# A nanobody against a Celeribacter monooxygenase

The starting design was a nanobody (VHH) modelled against the antibiotic biosynthesis monooxygenase of Celeribacter, where it lay across a helical patch and a neighbouring strand. All structures and binding effects described here came from computation rather than experiment.

Target: MNIQMIETVIFQLAEGATETDLAARAQDLEAYFLTFPGYLGRALYKREDGNWVDQISWADQATMEACDAGFRDHPAAAPYMALVKPESVIMHRTPPIFAKAADLEAA

Starting design: QLQLVESGGGLVQAGGSLRLSCTASGSTGDSGWFRQGPGKEREFVAYILDFIDYPYYADSVKGRFTISRDNAKNTLYLQMNSLKSEDTAVYYCAADDRANPELEVWGKGTRVTVSS

Folding the sequences together gives this model.
């Protein structure tokens, strides 16, 4: 499938939140994303400035929007979002002008 | 450039209600309400994440305040119920520009005074 949308969420951790908790809650939320056939991949990482980035690749805009619309009602959402400092969140949703995925199984 | 205008502040008795509005000159992303009481630092009140429609509230206002928005009107709302004297503050609207969400814009504020 071709990547048609990149969703990038940049944020700071809430006071008292840890990287270990964030990783665990991100894994819990993965089951929700996997229910969407247009979910192509995800990376959650910390930048050198200390901000976190949750970056998601989508096969199409409609699948991304459906996932976003149902997110708040999924039981894994609230525990994940409790680790996020809300006013720090920056979201980008944009089509890439170039996107390629290497065949990781060939490694 | 994005501009925000708050309205709906005023004088209200304790236990009363007010609804604040924040009208944007263009499309907004994530947005919320902050307040600054007399002699206090500005504090978080409520925030809503755009695409997932996910609201947050400060513990001091949970169950009493409701954030909402009408994207067709570029307007953010704060419904404030069961008001207390400690809610007295200047309330500020803040929003990200939807086209450039790293740019955050603030309104000039609207004053809320809660009398006993």
């Amino acid at each position: 499938m071709n990547i048609q949308m990149i969703e990038t969420v940049i944020f700071q951790l809430a006071e008292g939140a840890t990287e270990t908790d964030l990783a665990a809650r991100a894994q819990d939320l993965e089951a929700y994303f996997l229910t969407f056939p247009g979910y192509l991949g995800r990376a959650l990482y910390k930048r050198e400035d200390g901000n976190w980035v949750d970056q998601i690749s989508w096969a199409d805009q409609a699948t991304m929007e459906a996932c976003d619309a149902g997110f708040r009602d999924h039981p894994a959402a609230a525990p994940y979002m409790a680790l996020v400092k809300p006013e720090s969140v920056i979201m980008h949703r944009t089509p890439p002008i170039f996107a390629k995925a290497a065949d990781l199984e060939a490694a | 450039q994005l501009q925000l205008v708050e309205s709906g502040g005023g004088l209200v008795q304790a236990g009363g209600s007010l609804r604040l509005s924040c009208t944007a000159s263009g499309s907004t992303g994530d947005s919320g309400w902050f307040r600054q009481g007399p002699g206090k630092e500005r504090e978080f009140v409520a925030y809503i994440l755009d695409f997932i429609d996910y609201p947050y509230y400060a513990d001091s206002v949970k169950g009493r305040f409701t954030i909402s928005r009408d994207n067709a009107k570029n307007t953010l709302y704060l419904q404030m119920n069961s008001l207390k004297s400690e809610d007295t503050a200047v309330y500020y609207c803040a929003a990200d520009d939807r086209a450039n969400p790293e740019l955050e814009v603030w309104g000039k504020g609207t004053r809320v005074t809660v009398s006993s």

Residues are numbered sequentially along each chain, not by an antibody scheme. Binder residues Ile52 to Pro55 covered the target's helical patch around Arg72, while binder Phe34, Phe44, Tyr47 and Tyr56 gathered around target Pro86 and Glu87. Binder Leu49, Phe51, Pro101 and Glu102 lined the target's stretch from Val89 to Arg93.

## 1. p.Tyr47Phe and p.Tyr56Arg

With p.Tyr47Phe and p.Tyr56Arg, predicted affinity fell sharply. Binder Tyr47 had rested on target Pro86 and Glu87, and Tyr56 on Met81 and Pro86, with a hydrogen bond to the Met81 backbone. The candidate could not be placed reliably, and neither swap could be blamed alone.

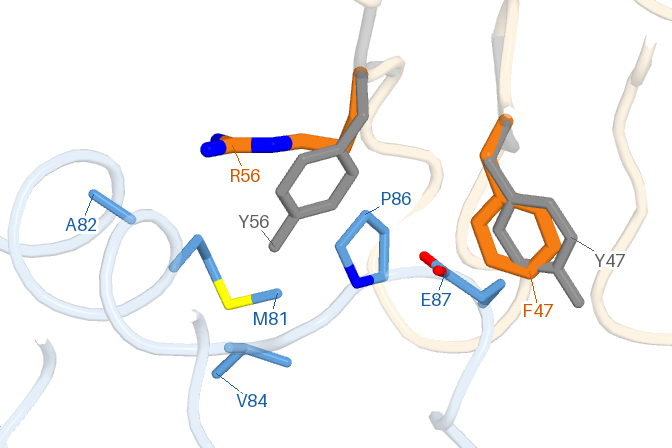
Swaps p.Tyr47Phe and p.Tyr56Arg are overlaid on the earlier pose, with old side chains gray, new ones orange, and target residues, including Met81, Pro86 and Glu87, blue. Only one of the repeated predictions is pictured each time, with dashes for its possible hydrogen bonds; the text follows the consensus of the predictions, so the two can differ.

## 2. p.Leu49Trp and p.Asp96Met

Together, p.Leu49Trp and p.Asp96Met were predicted to weaken binding greatly. Binder Leu49 had sat against target Val89, which Asp96 only grazed. No dependable pose emerged; tryptophan may have been too bulky, but it was not tested alone.

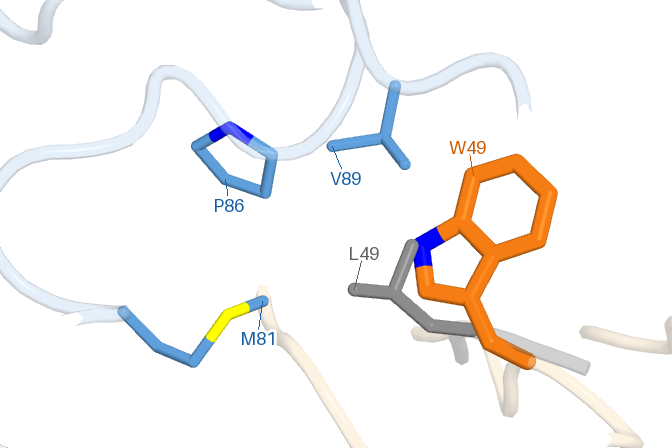
Swap p.Leu49Trp is shown with target Met81, Pro86 and Val89.

## 3. p.Phe51Tyr and p.Glu102Asp

The pair p.Phe51Tyr and p.Glu102Asp was predicted to be harmless, but brought no gain and was not kept. Binder Tyr51 preserved the ring's contacts with target Met91 and Arg93. Asp102 traded contact with target Ile90 for a hydrogen bond to His92, possibly an even exchange.

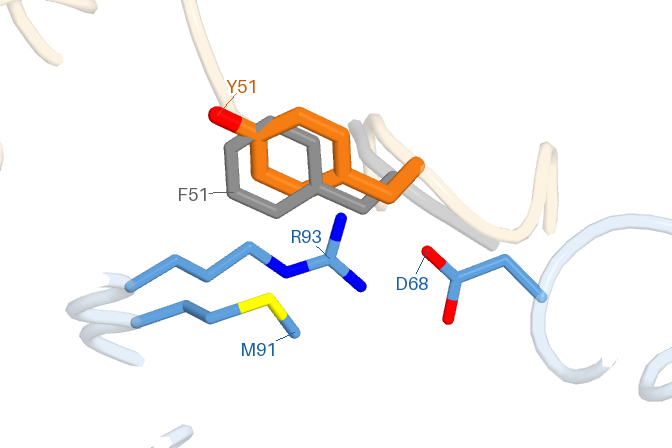
Swap p.Phe51Tyr is shown with target Asp68, Met91 and Arg93.

## 4. p.Phe51Asp

The swap p.Phe51Asp decreased predicted affinity. The aspartate still touched target Met91 and Arg93 and even formed a salt bridge with the latter, while binder Pro101 lost target His92. An aromatic face probably suited these long side chains better than a small charged group did.

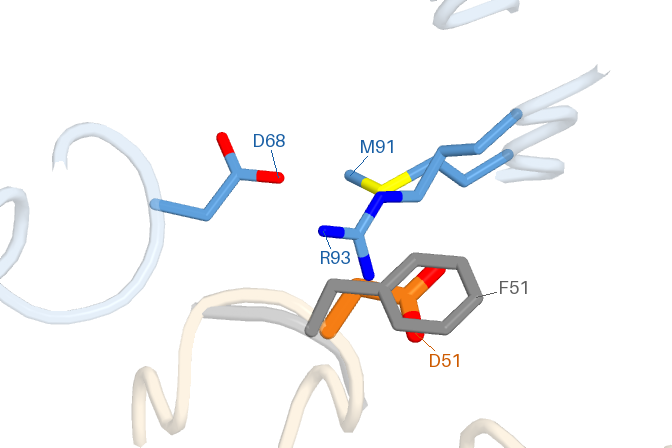
Swap p.Phe51Asp is shown with target Asp68, Met91 and Arg93.

## 5. p.Tyr56Asp

Carrying p.Tyr56Asp, the candidate was far less likely to bind, by the model. No trustworthy pose remained. Aspartate was presumably too short and polar to replace a ring that both covered target Met81 and Pro86 and reached the backbone with its hydroxyl.

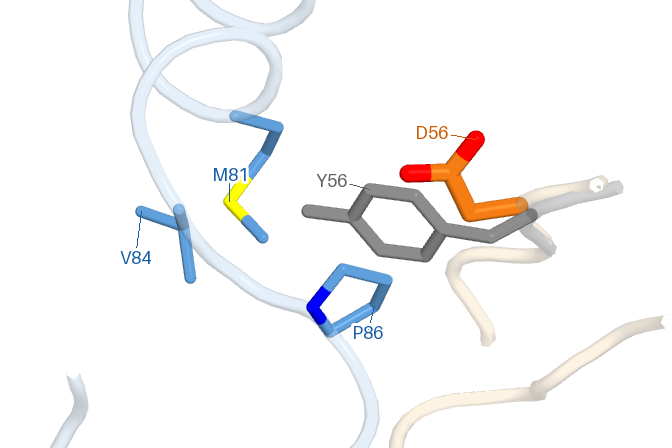
Swap p.Tyr56Asp is shown with target Met81, Val84 and Pro86.

## 6. p.Phe51Tyr and p.Asp53Glu

With p.Phe51Tyr and p.Asp53Glu, predicted affinity rose, and this became the best design so far. Binder Tyr51 stayed on target Met91 and Arg93, while Glu53 kept the backbone hydrogen bond to target Arg72 but lost the salt bridge. Binder Leu49 gained target Met91, and Phe34 lost Glu87. These contacts did not clearly explain the gain.

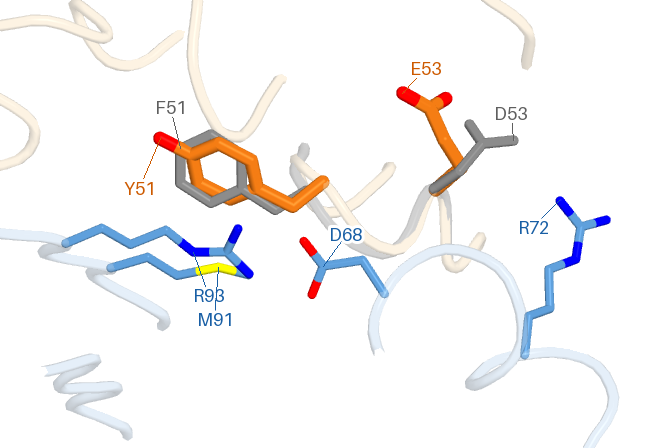
Swaps p.Phe51Tyr and p.Asp53Glu are shown with target Asp68, Arg72, Met91 and Arg93.

## 7. p.Gly29Phe

The swap p.Gly29Phe was predicted to be very harmful. Neither residue touched the target steadily, yet binder Pro101 lost target Ile90 and His92. Glycine permits backbone shapes that other residues resist, so the effect may have travelled through altered loop geometry.

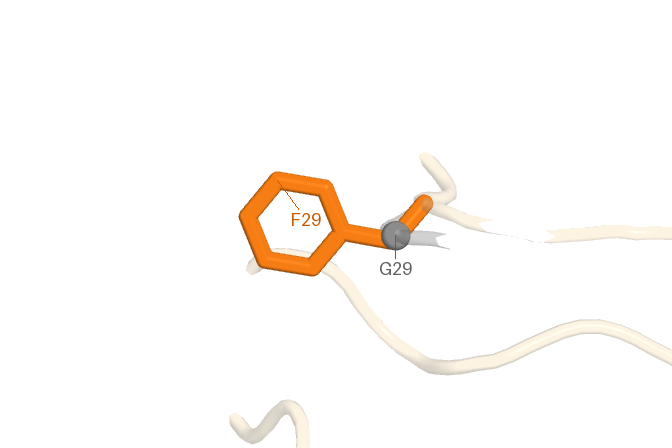
Swap p.Gly29Phe is shown with no target residue near enough to draw.

## 8. p.Glu102Ala

After p.Glu102Ala, predicted affinity fell. Glutamate had leaned on target Ile90, whereas alanine made no lasting contact. Binder Phe44, Leu49 and Pro101 also lost contacts, though Tyr54 gained target Phe71, suggesting that the longer side chain had helped seat the nanobody.

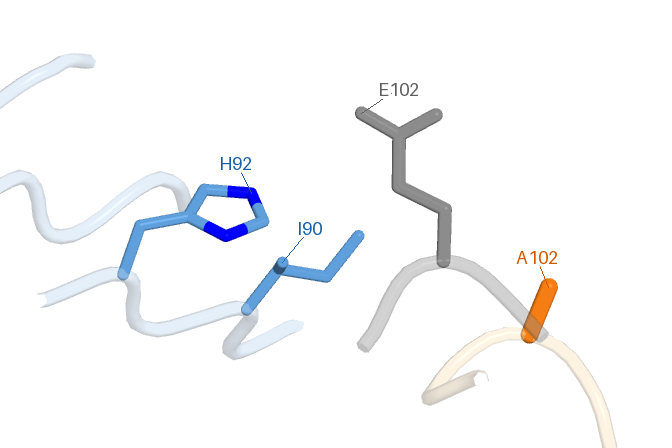
Swap p.Glu102Ala is shown with target Ile90 and His92.

## 9. p.Tyr56Val and p.Pro101Phe

Combining p.Tyr56Val with p.Pro101Phe cut predicted affinity steeply, leaving the pose uncertain. Valine could not supply tyrosine's hydrogen bond to target Met81, and phenylalanine replaced a compact, rigid proline on target Ile90 and His92. Either change could have been responsible.

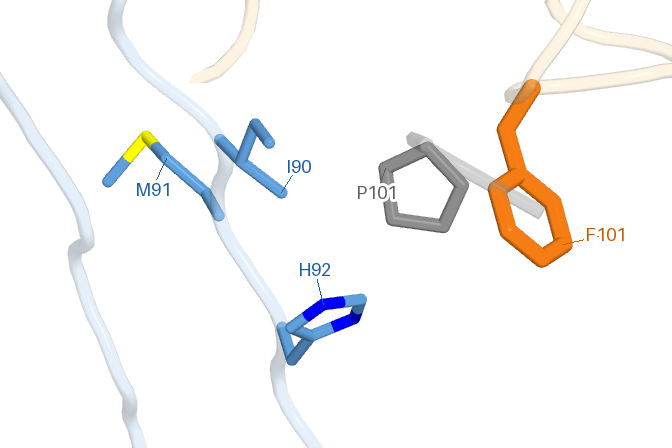
Swap p.Pro101Phe is shown with target Ile90, Met91 and His92.

## 10. p.Tyr51Ser and p.Glu53Gln

The swaps p.Tyr51Ser and p.Glu53Gln made binding much less likely, by the model, which found no convincing pose. One removed the ring from target Met91 and Arg93, and the other removed a negative charge near target Arg72. Their effects could not be separated.

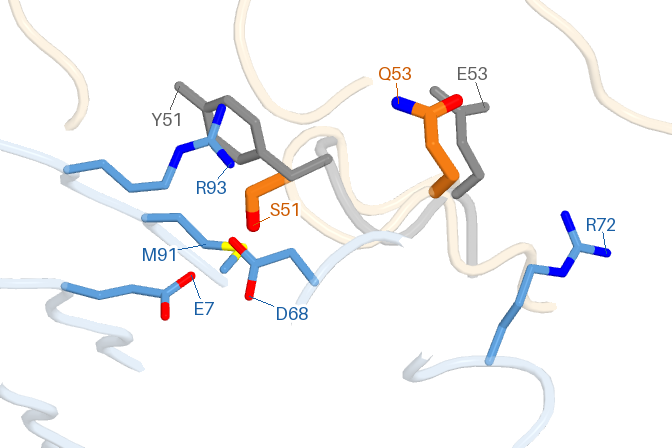
Swaps p.Tyr51Ser and p.Glu53Gln are shown with target residues including Arg72, Met91 and Arg93.

## 11. p.Tyr47Val

The swap p.Tyr47Val left predicted affinity about unchanged and was not carried forward. Valine held target Pro86 but lost Glu87, which binder Phe34 picked up. A large ring therefore seemed dispensable here.

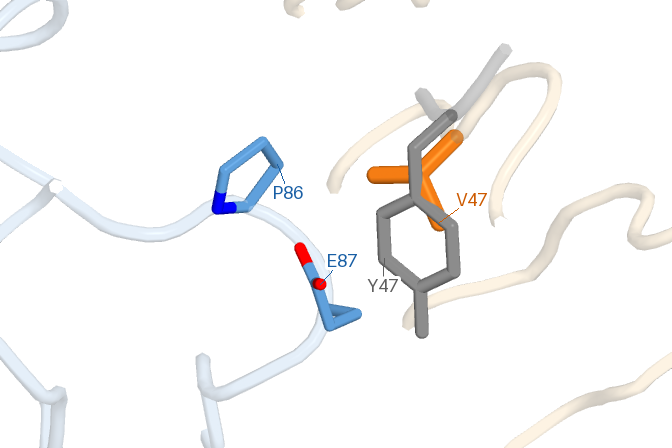
Swap p.Tyr47Val is shown with target Pro86 and Glu87.

## 12. p.Ile52Asn and p.Tyr54Leu

Together, p.Ile52Asn and p.Tyr54Leu were predicted to be severely harmful. Binder Ile52 had covered target Asp68 and Phe71, and Tyr54 had covered Arg72, Ala78 and Met81. The candidate had no reliable placement, perhaps because it offered the helices less nonpolar surface.

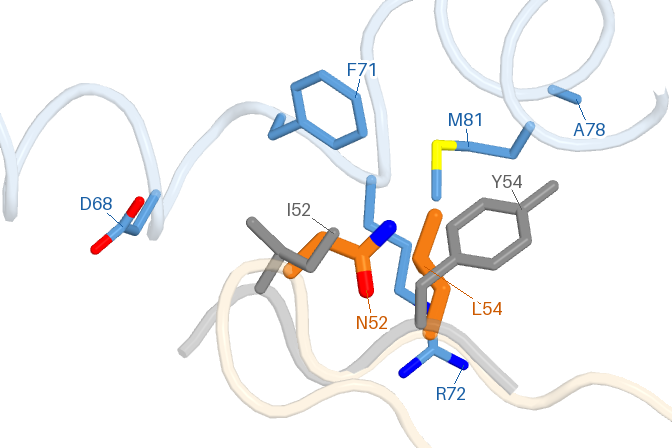
Swaps p.Ile52Asn and p.Tyr54Leu are overlaid on the earlier pose beside target Asp68, Phe71, Arg72, Ala78 and Met81.

## 13. p.Tyr47Asp and p.Tyr54Phe

With p.Tyr47Asp and p.Tyr54Phe, predicted affinity decreased greatly, and the pose became doubtful. Binder position 54 lost only a hydroxyl, whereas position 47 gained a negative charge beside target Glu87. Repulsion was a plausible but unproven cause.

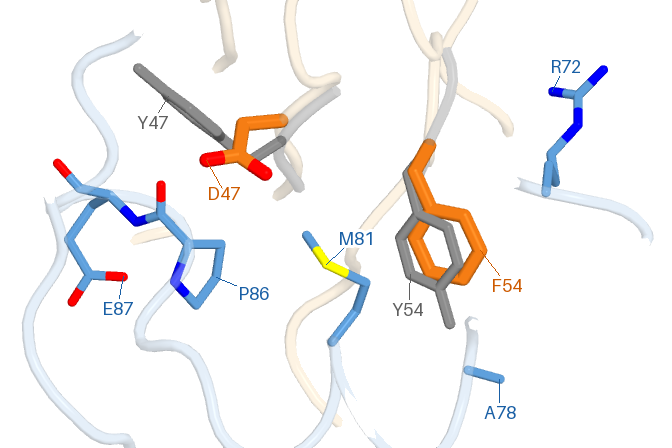
Swaps p.Tyr47Asp and p.Tyr54Phe are shown with target Arg72, Ala78, Met81, Pro86 and Glu87.

## 14. p.Tyr54Phe and p.Asp96Arg

The pair p.Tyr54Phe and p.Asp96Arg was predicted to strengthen binding, and both joined the best design so far. Binder Phe54 kept target Arg72, Ala78 and Met81. Where aspartate had hardly reached the target, Arg96 hydrogen-bonded to the backbone of Glu87 and Val89 and lay against Ile90. Other contacts shifted both ways. The result suggested that Asp47 had been the previous candidate's problem.

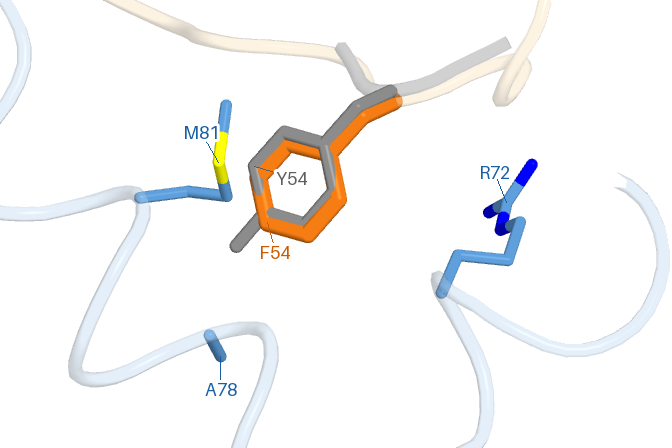
Swap p.Tyr54Phe is shown with target Arg72, Ala78 and Met81.

## 15. p.Glu102Phe

After p.Glu102Phe, predicted affinity fell steeply. The ring still touched target Ile90 but lacked the hydrogen bond that glutamate by then made to His92. Binder Pro101 also lost His92, and Phe34 and Phe44 lost target Glu87. Nonpolar bulk apparently could not replace a polar tip.

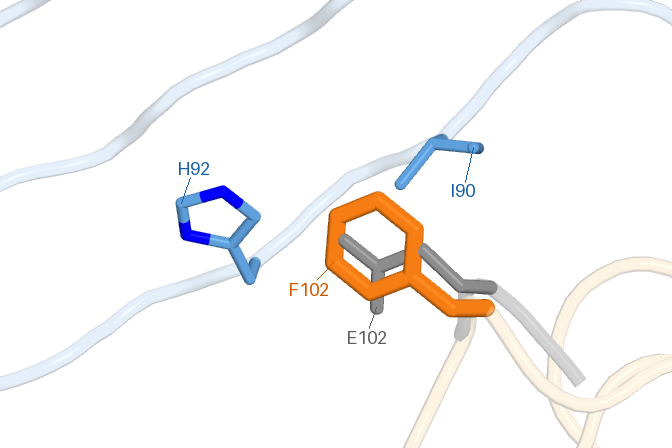
Swap p.Glu102Phe is shown with target Ile90 and His92.

## 16. p.Arg96Met

The swap p.Arg96Met was predicted to weaken binding greatly. Methionine, long but without arginine's hydrogen-bond donors, made no steady contact. Binder Phe34 and Phe44 also lost their hold on the target. This single swap supported a central role for Arg96, probably through its bonds to the target backbone.

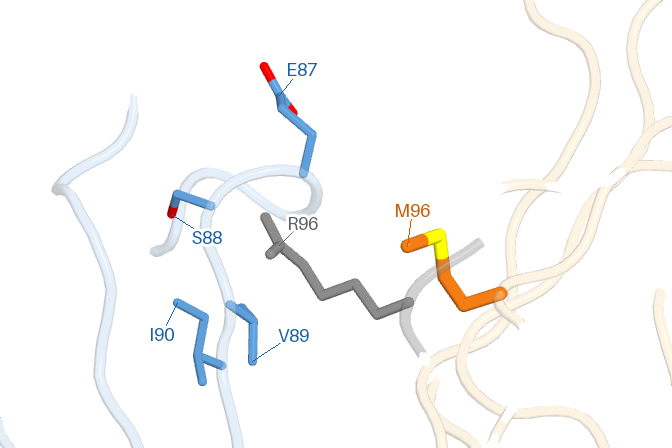
Swap p.Arg96Met is shown with target Glu87, Ser88, Val89 and Ile90.

## 17. p.Asp30Asn

With p.Asp30Asn, predicted affinity increased, and the swap was kept. Aspartate had only brushed target Val89, whereas asparagine hydrogen-bonded to its backbone, plausibly because an amide can donate to a carbonyl and a carboxylate cannot. Binder Leu49 and Pro55 regained target Met91 and Arg72, respectively, while Phe34 lost Glu87.

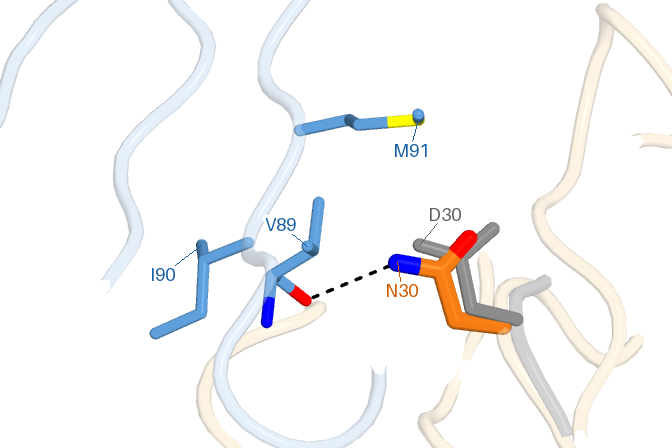
Swap p.Asp30Asn is shown with target Val89, Ile90 and Met91.

## The final design and what the predictions favored

Candidate 17 was the best overall, with predicted affinity far above that of the start. It carried p.Asp30Asn, p.Phe51Tyr, p.Asp53Glu, p.Tyr54Phe and p.Asp96Arg, and its interface was modelled with confidence.

Final design: QLQLVESGGGLVQAGGSLRLSCTASGSTGNSGWFRQGPGKEREFVAYILDYIEFPYYADSVKGRFTISRDNAKNTLYLQMNSLKSEDTAVYYCAARDRANPELEVWGKGTRVTVSS

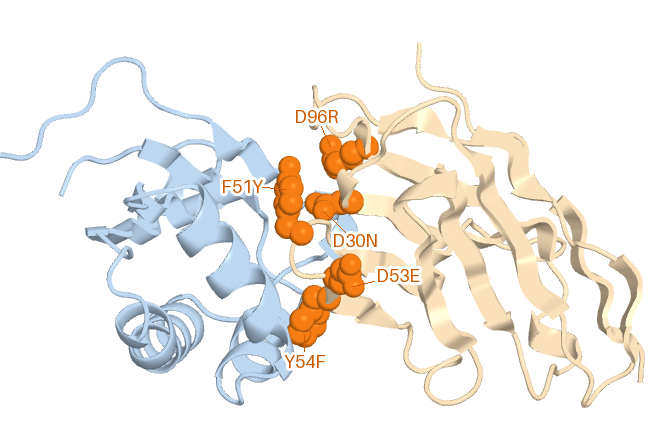
The final complex is shown with the target pale blue, the binder pale orange, and side chains that differ from the start as orange spheres.

The predictions favored hydrogen-bond donors facing the target's backbone: binder Asn30 at Val89, Arg96 at Glu87 and Val89, and Tyr56 at Met81. They also favored aromatic rings at binder position 51, over target Met91 and Arg93, and, less certainly, at 54, over Arg72, Ala78 and Met81. An acidic side chain suited binder position 102, beside target Ile90 and His92. Binder Leu49, Ile52, Glu53 and Pro101 also lined the interface, though those positions were tested only in paired swaps, and position 47 tolerated valine.

The predictions argued against aspartate at binder positions 51, 56 and probably 47, methionine at 96, alanine or phenylalanine at 102, and a bulky replacement for Gly29, even though that glycine made no steady contact with the target.